A binder for the DUF393 domain-containing protein from Nitrososphaeria faces a chemically mixed site. Aromatic rings lie among acidic side chains and exposed loop backbone, so it has to cover oily surface without leaving polar groups unpaired. All structures and binding outcomes here are computed predictions, and none has been measured.

Target sequence: MEKENDKFHFPVLIYDNYCSSCSKFANVIYQLSKKKIEILGHFDIERSTELKELVFSNYPNDPTRMFWYVKRDRAYASRKGLVQVIMDLIGINLGLIRYENVQLVDQKFSKACYIGNNFYSRYGCGDDTKSVIKRISYLIRNTDSIRWNA

Starting minibinder: GLSPEEREQLKMIAARYFLRRWYREMQARRRAERGITGEQAEKEMAQDAKEEEEDEQMRQVLIANGVDVEAAYQEYLRKRQ

Structure prediction before any mutation:
Amino acid sequence: MEKENDKFHFPVLIYDNYCSSCSKFANVIYQLSKKKIEILGHFDIERSTELKELVFSNYPNDPTRMFWYVKRDRAYASRKGLVQVIMDLIGINLGLIRYENVQLVDQKFSKACYIGNNFYSRYGCGDDTKSVIKRISYLIRNTDSIRWNA
Amino acid sequence: GLSPEEREQLKMIAARYFLRRWYREMQARRRAERGITGEQAEKEMAQDAKEEEEDEQMRQVLIANGVDVEAAYQEYLRKRQ
Repeated sequence: MEKENDKFHFPVLIYDNYCSSCSKFANVIYQLSKKKIEILGHFDIERSTELKELVFSNYPNDPTRMFWYVKRDRAYASRKGLVQVIMDLIGINLGLIRYENVQLVDQKFSKACYIGNNFYSRYGCGDDTKSVIKRISYLIRNTDSIRWNA
Repeated sequence: GLSPEEREQLKMIAARYFLRRWYREMQARRRAERGITGEQAEKEMAQDAKEEEEDEQMRQVLIANGVDVEAAYQEYLRKRQ
């Protein structure tokens, strides 16, 4: 038994699966990667918990506010993650990088932002232009990278 | 009662609240187990308090919709095992 993380597919893009814009972004990345970059929802407890506990065990902040591009020994959030994704997309499409294909489990999200007349969620309901701009601004201003391989 | 869409939104709110709460509790245990003190601990605890304040609205939405938050959180923890 050489590595515990051999039971996970890499690379993995962890995203807010309760946000429609974030989900669209993640699905575009999956397709552009020729199905080689796995996408995994932050709130898909059954599928994401084991990996996220290994990756974020020593991370002092809330990782769910950003998307993360996770490789075997590093994870990159937001801007740094996007750079890594773009480089890998180029390498995949030029035939320079070989990753295994991954089949996604269907993930659904709700666009409803209200229970009755009350607005209750900022991250699951932000498809209007103002909310999208705020989310993008947050992701531009907040980036990180961590080392996680044991 | 709530529509199916509203029930799904309530589940999404609960999932966000419980996961963020779980992370704060995990980091508090990490600090205690590793003896992290001083300026680093104060910075992390201040961030935790800020996040808890941000999440209070979600907690109140759950309560307003009949969720026993503490019982539901214990069920969430059981599922994470």

Residues named by letter and number belong to the target, while binder residues go by position. Each mutant is compared with the reference, the best design so far.

The first mutant changes L to K at position 10, which has no steady target contact, and L to F at position 19, which rests on F43 and T64. Both lie in helix 1. It is expected to be a weaker binder. The complex cannot be modelled reliably, and neither substitution can be singled out.

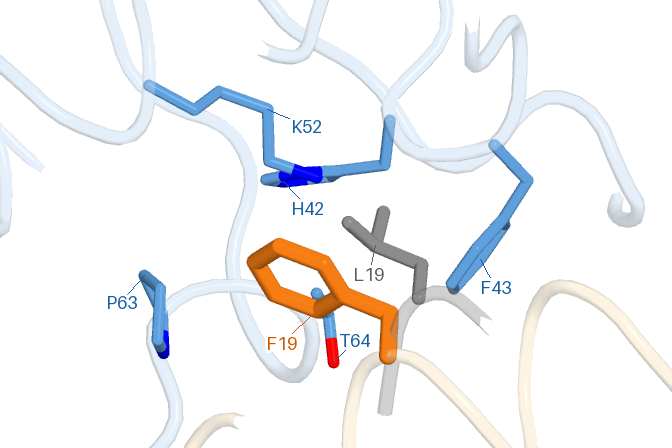
L to F at position 19, with the old side chain gray, the new one orange, and target H42, F43, K52, P63 and T64 blue. Here and below, any dashes link polar atoms that lie close in one sampled model; a bond that most other predictions lack is treated as absent in the text.

Changing L to A at position 19 trims that same leucine on F43 and T64. This mutant is expected to be a stronger binder and becomes the reference. Alanine keeps only F43, so the contacts do not explain the gain.

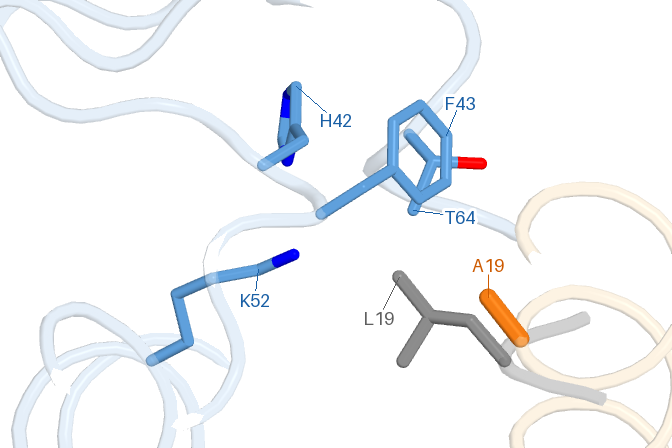
L to A at position 19, with target F43 and T64.

A turn away, A to D at position 15 replaces a methyl group lying against Y18 and F43. A stronger binder is expected, and the substitution is kept. Aspartate both touches Y18 and hydrogen bonds to it, probably giving the tyrosine a polar partner that alanine cannot supply.

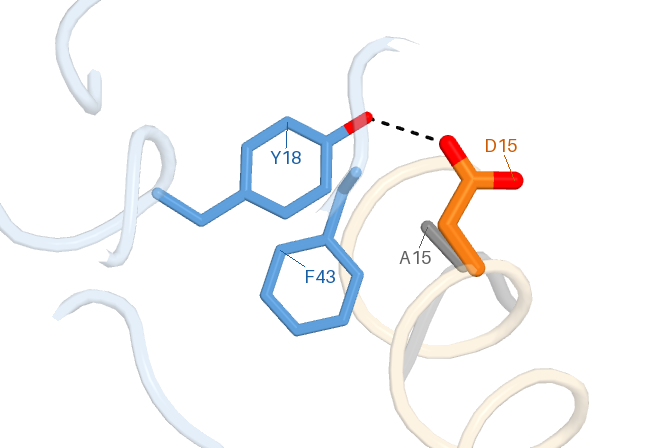
A to D at position 15, with target Y18 and F43.

Also in helix 1, K to R at position 11 comes with R to K at position 34, where the old residues hydrogen bond to Y18 and N58, respectively. The mutant is expected to be a stronger binder, and both carry forward. Arginine preserves the Y18 bond, while lysine only grazes N58. New contacts from the start of the helix to A112 and I115 may contribute.

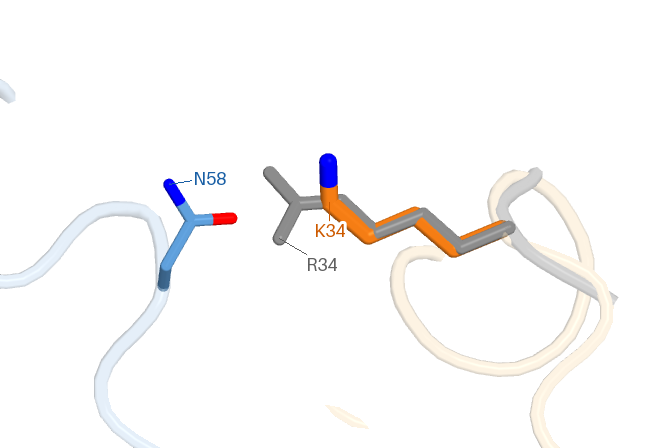
R to K at position 34, with target N58.

In helix 3, R to M at position 80 replaces the salt bridge partner of E53. The result is expected to be a weaker binder. Methionine settles on T49, which in this setting apparently does not repay the lost charge pair.

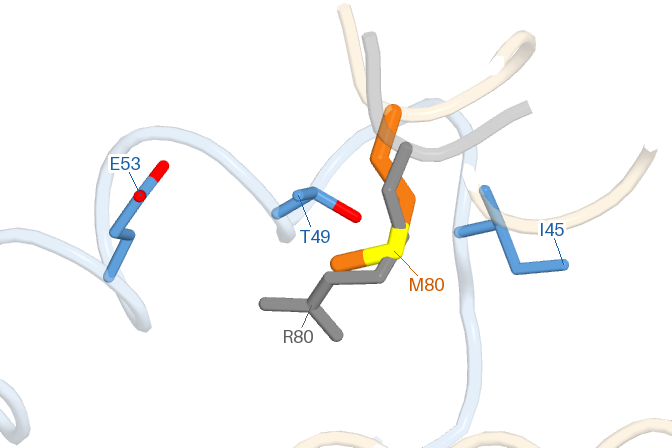
R to M at position 80, with target I45, T49 and E53.

Late in helix 1, R to Y at position 30 exchanges an arginine lying along N58. A much weaker binder is expected. Tyrosine finds no lasting contact here, suggesting that a flexible, positive side chain suits this polar loop better than a stiff ring.

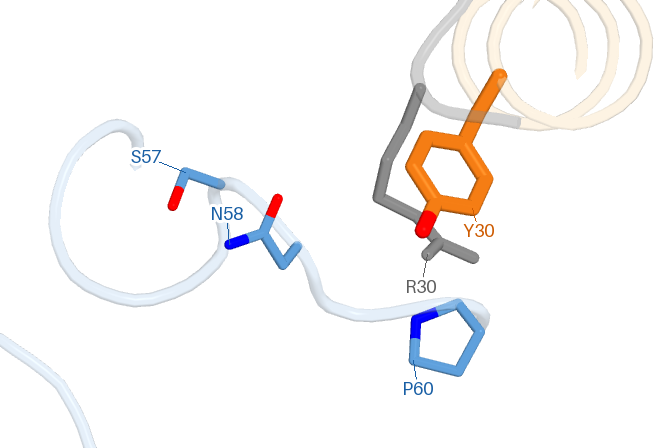
R to Y at position 30, with target S57, N58 and P60.

Nearby, Q to L at position 27 replaces a glutamine that touches P60 and hydrogen bonds to the Y59 backbone. This is expected to be a much weaker binder. Leucine meets P60 and N61, but its side chain cannot hydrogen bond, the likely reason. Position 20 also loses its salt bridge to D62.

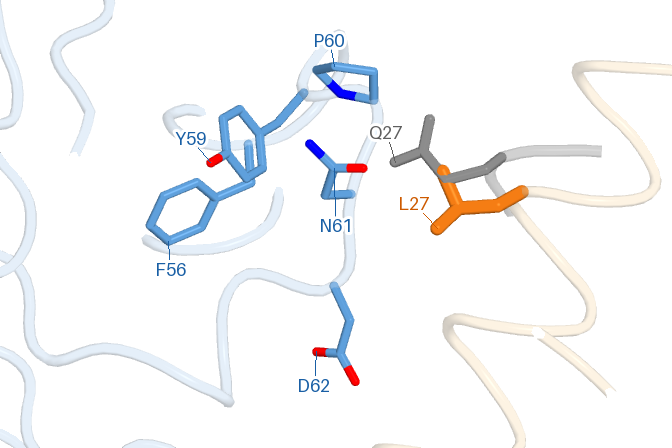
Q to L at position 27, with target Y59, P60 and N61.

The next mutant combines L to E at position 2, R to Y at position 30 and N to R at position 65. The leucine, in the opening loop, touches Y120, the arginine touches N58, and the helix 2 asparagine hydrogen bonds to Y120. It is expected to be a much weaker binder. Tyrosine reaches N58, but glutamate disengages and the new arginine only skims Y120. Given its effect alone, the tyrosine could account for much of the loss.

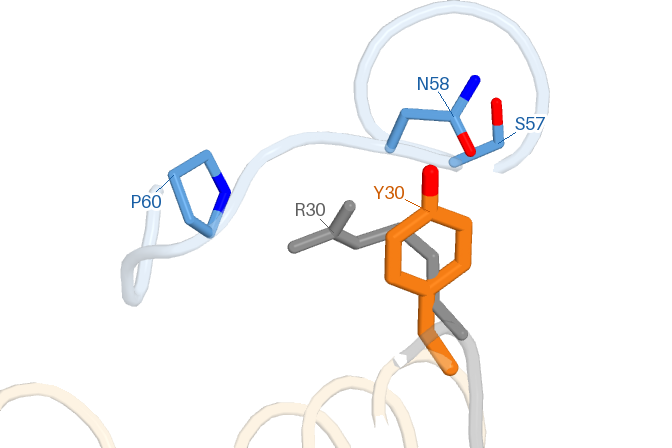
R to Y at position 30 in the triple mutant, with target S57, N58 and P60.

In helix 1, Q to I at position 9 accompanies R to W at position 30. The glutamine hydrogen bonds to N118 and the A112 backbone, and the arginine rests on N58. The expectation is a much weaker binder. Isoleucine lies along A112 to I115, and tryptophan retains N58. Lost hydrogen bonds, another ring at position 30, or both may be responsible.

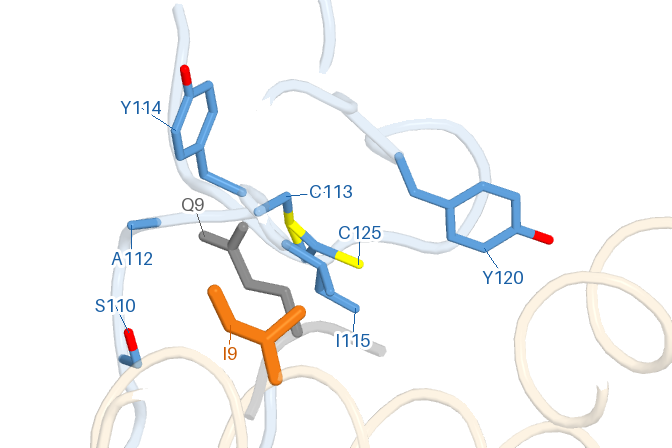
Q to I at position 9, with target A112, C113, Y114 and I115.

Another mutant changes E to L at position 8 in helix 1, plus Q to N at position 57 and V to L at position 61 in helix 2. The glutamate hydrogen bonds to S110 and touches A112, the glutamine meets Y123, and the valine meets F119 and Y120. It is expected to be a weaker binder. Position 61 keeps its partners, but position 8 merely brushes K111 and position 57 lets go, possibly the source of the loss.

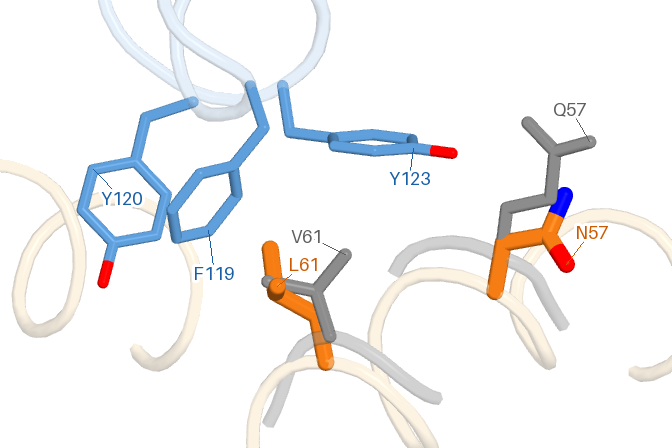
V to L at position 61 and Q to N at position 57, with target F119, Y120 and Y123.

Next come R to K at position 11, A to L at position 19 and R to M at position 80, whose old residues engage Y18, F43 and E53, respectively. Expected to be a stronger binder, this mutant becomes the reference. Lysine keeps the Y18 bond, leucine spans H42, F43 and T64, and methionine covers I45 and T49. The binder shifts, bringing positions 23 and 26 onto F56. Leucine and methionine each fare worse in the earlier single comparisons, so their value may depend on this new seating.

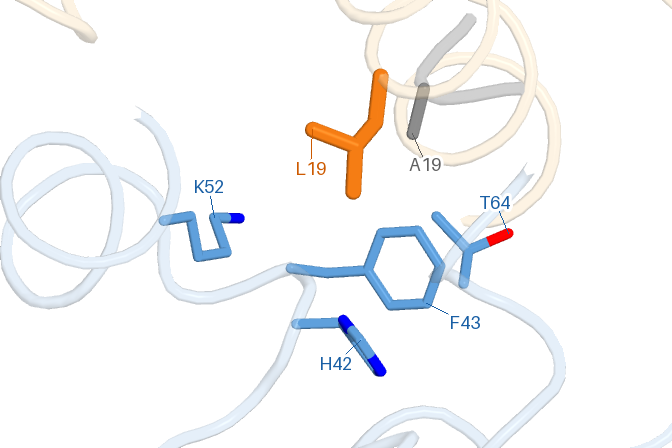
A to L at position 19, with target H42, F43 and T64.

D to W at position 15, L to T at position 19 and R to Y at position 30 together alter the partners of Y18, the F43 patch and N58. A weaker binder is expected. Tryptophan spreads over Y18, F43 and I45, threonine keeps only F43, and tyrosine meets S57 and N58. Y18 loses its hydrogen bonds to positions 11 and 15, one plausible cost among several.

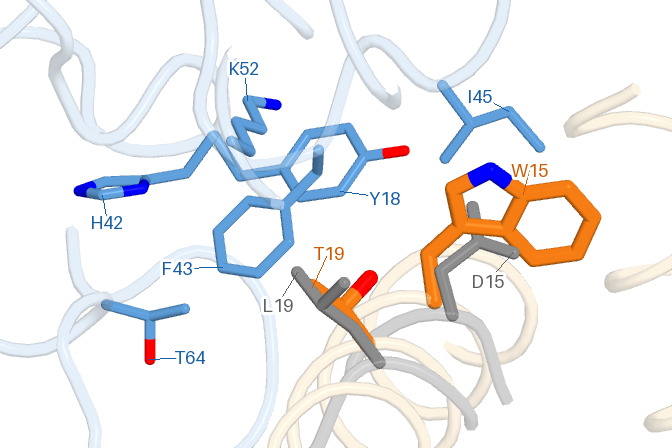
L to T at position 19 and D to W at position 15, with target Y18, F43, I45 and T64.

Midway along helix 1, Y to N at position 23 replaces a ring set against F56, P63 and T64. The mutant is expected to be a weaker binder. Asparagine holds only P63 and is probably too small and polar to cover this patch.

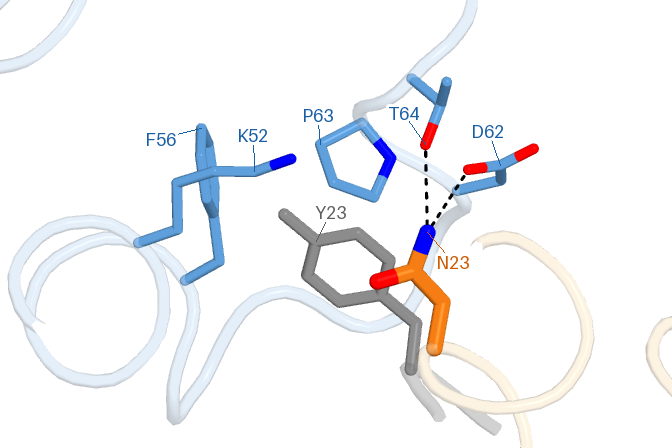
Y to N at position 23, with target F56, P63 and T64.

E to K at position 8 is paired with R to M at position 16. The glutamate touches A112, while the arginine lies on F43 and Y123 and forms a salt bridge with target D16. The pair is expected to make a weaker binder. Lysine has no stable partner, and methionine meets F43, Y120 and Y123 but cannot balance D16. Either loss could matter.

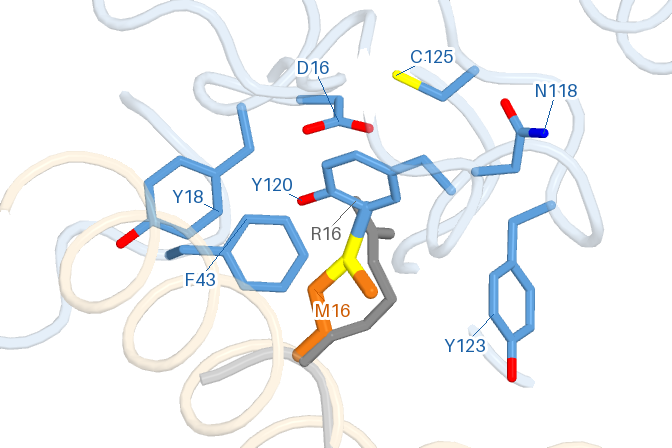
R to M at position 16, with target D16, F43, Y120 and Y123.

With E to L at position 8 and Y to W at position 23, the affected contacts are A112 for the first and F56, P63 and T64 for the second. This is expected to be a weaker binder. Leucine leaves the target, while tryptophan keeps the old contacts and adds K52. Its bulk may displace position 26, which loses F56 and S57, though neither substitution is isolated.

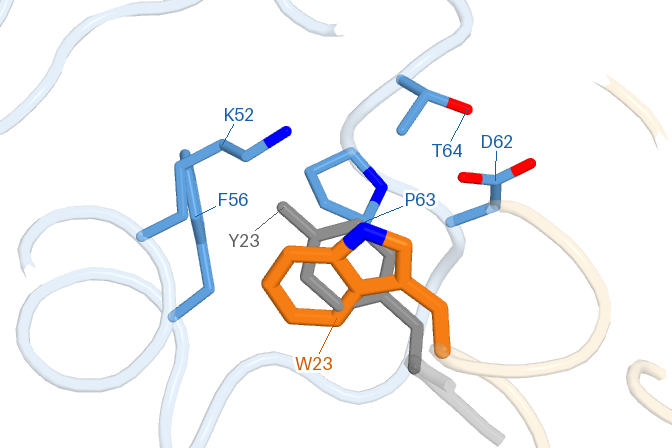
Y to W at position 23, with target K52, F56, P63 and T64.

In helix 2, E to Q at position 54 neutralizes a residue with a backbone hydrogen bond to R122. The mutant is expected to be about as strong a binder, and the reference stays. Glutamine only brushes Y123, suggesting that the bond contributes little.

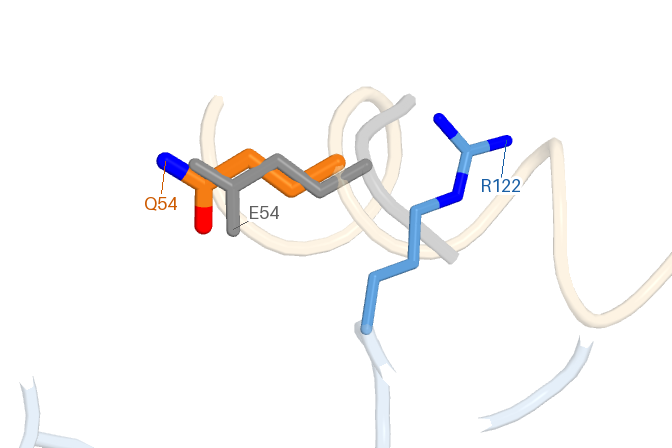
E to Q at position 54, with target R122.

A turn further on, M to V at position 58 shortens a side chain resting on Y123. A comparable binder is expected, so methionine remains. Valine still reaches the ring, and a modest nonpolar contact seems sufficient.

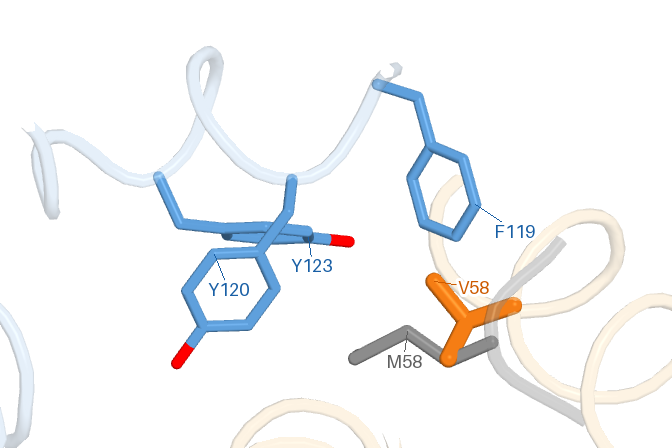
M to V at position 58, with target F119, Y120 and Y123.

D to R at position 15 joins Q to R at position 27 and Q to P at position 57. The aspartate hydrogen bonds to Y18, position 27 bonds to the backbone of F56, S57 and Y59, and position 57 grazes R122. The combination is expected to be a weaker binder. Position 15 trades its hydrogen bond for a salt bridge to E46, position 27 moves to the N61 backbone, and proline skims Y123. The rearranged bonds may fit less well, and proline may strain helix 2.

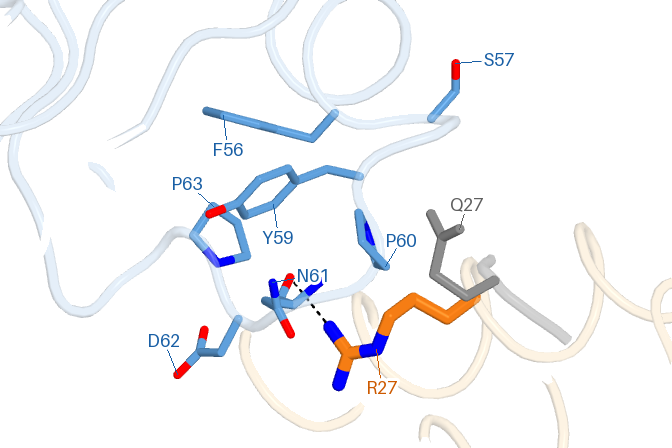
Q to R at position 27, with target F56, S57, Y59 and N61.

In helix 1, R to A at position 20 replaces an arginine that touches Y123 and forms a salt bridge with D62. It is expected to be neither a stronger nor a weaker binder, leaving the reference unchanged. Alanine hardly reaches D62, so that charge pair apparently brings little net benefit.

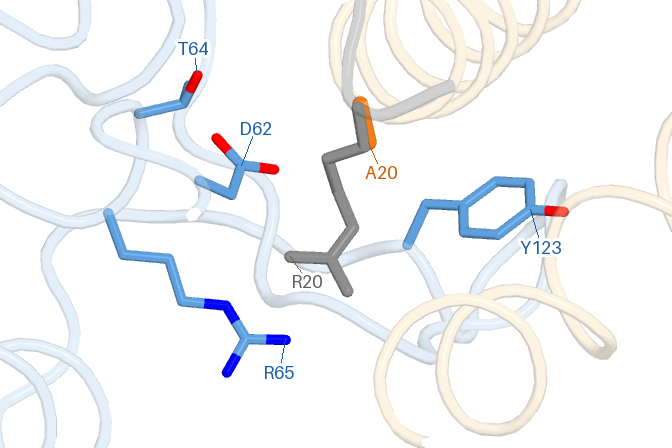
R to A at position 20, with target D62, T64, R65 and Y123.

The best design overall comes from the eleventh mutant and is expected to be a much stronger binder than the start. Its net substitutions are A to D at position 15, R to K at position 34 and R to M at position 80.

Final sequence: GLSPEEREQLKMIADRYFLRRWYREMQARRRAEKGITGEQAEKEMAQDAKEEEEDEQMRQVLIANGVDVEAAYQEYLRKMQ

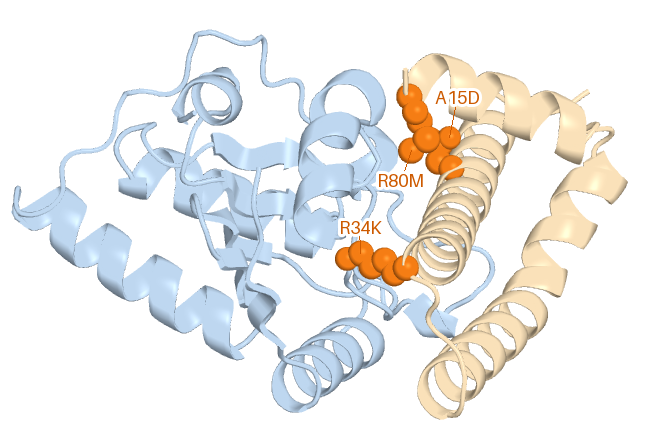
The final complex, with the target pale blue, the binder pale orange and side chains that differ from the start as orange spheres.

The predictions favor an interface carried by helix 1, with polar partners flanking a hydrophobic middle. Single substitutions support aspartate at position 15 for Y18, tyrosine at position 23 over F56 and P63, glutamine at position 27 for the loop backbone, and arginine at position 30 beside N58. Glutamate at position 8 and arginine at position 16 also look worth keeping, though only combined mutants test them. Positions 19 and 80 depend on context, with leucine and methionine favored together alongside lysine at position 11. Positions 20, 54 and 58 tolerate the substitutions tried. Above all, the predictions argue against aromatic rings at position 30, a nonpolar side chain at position 27 and a small polar one at position 23.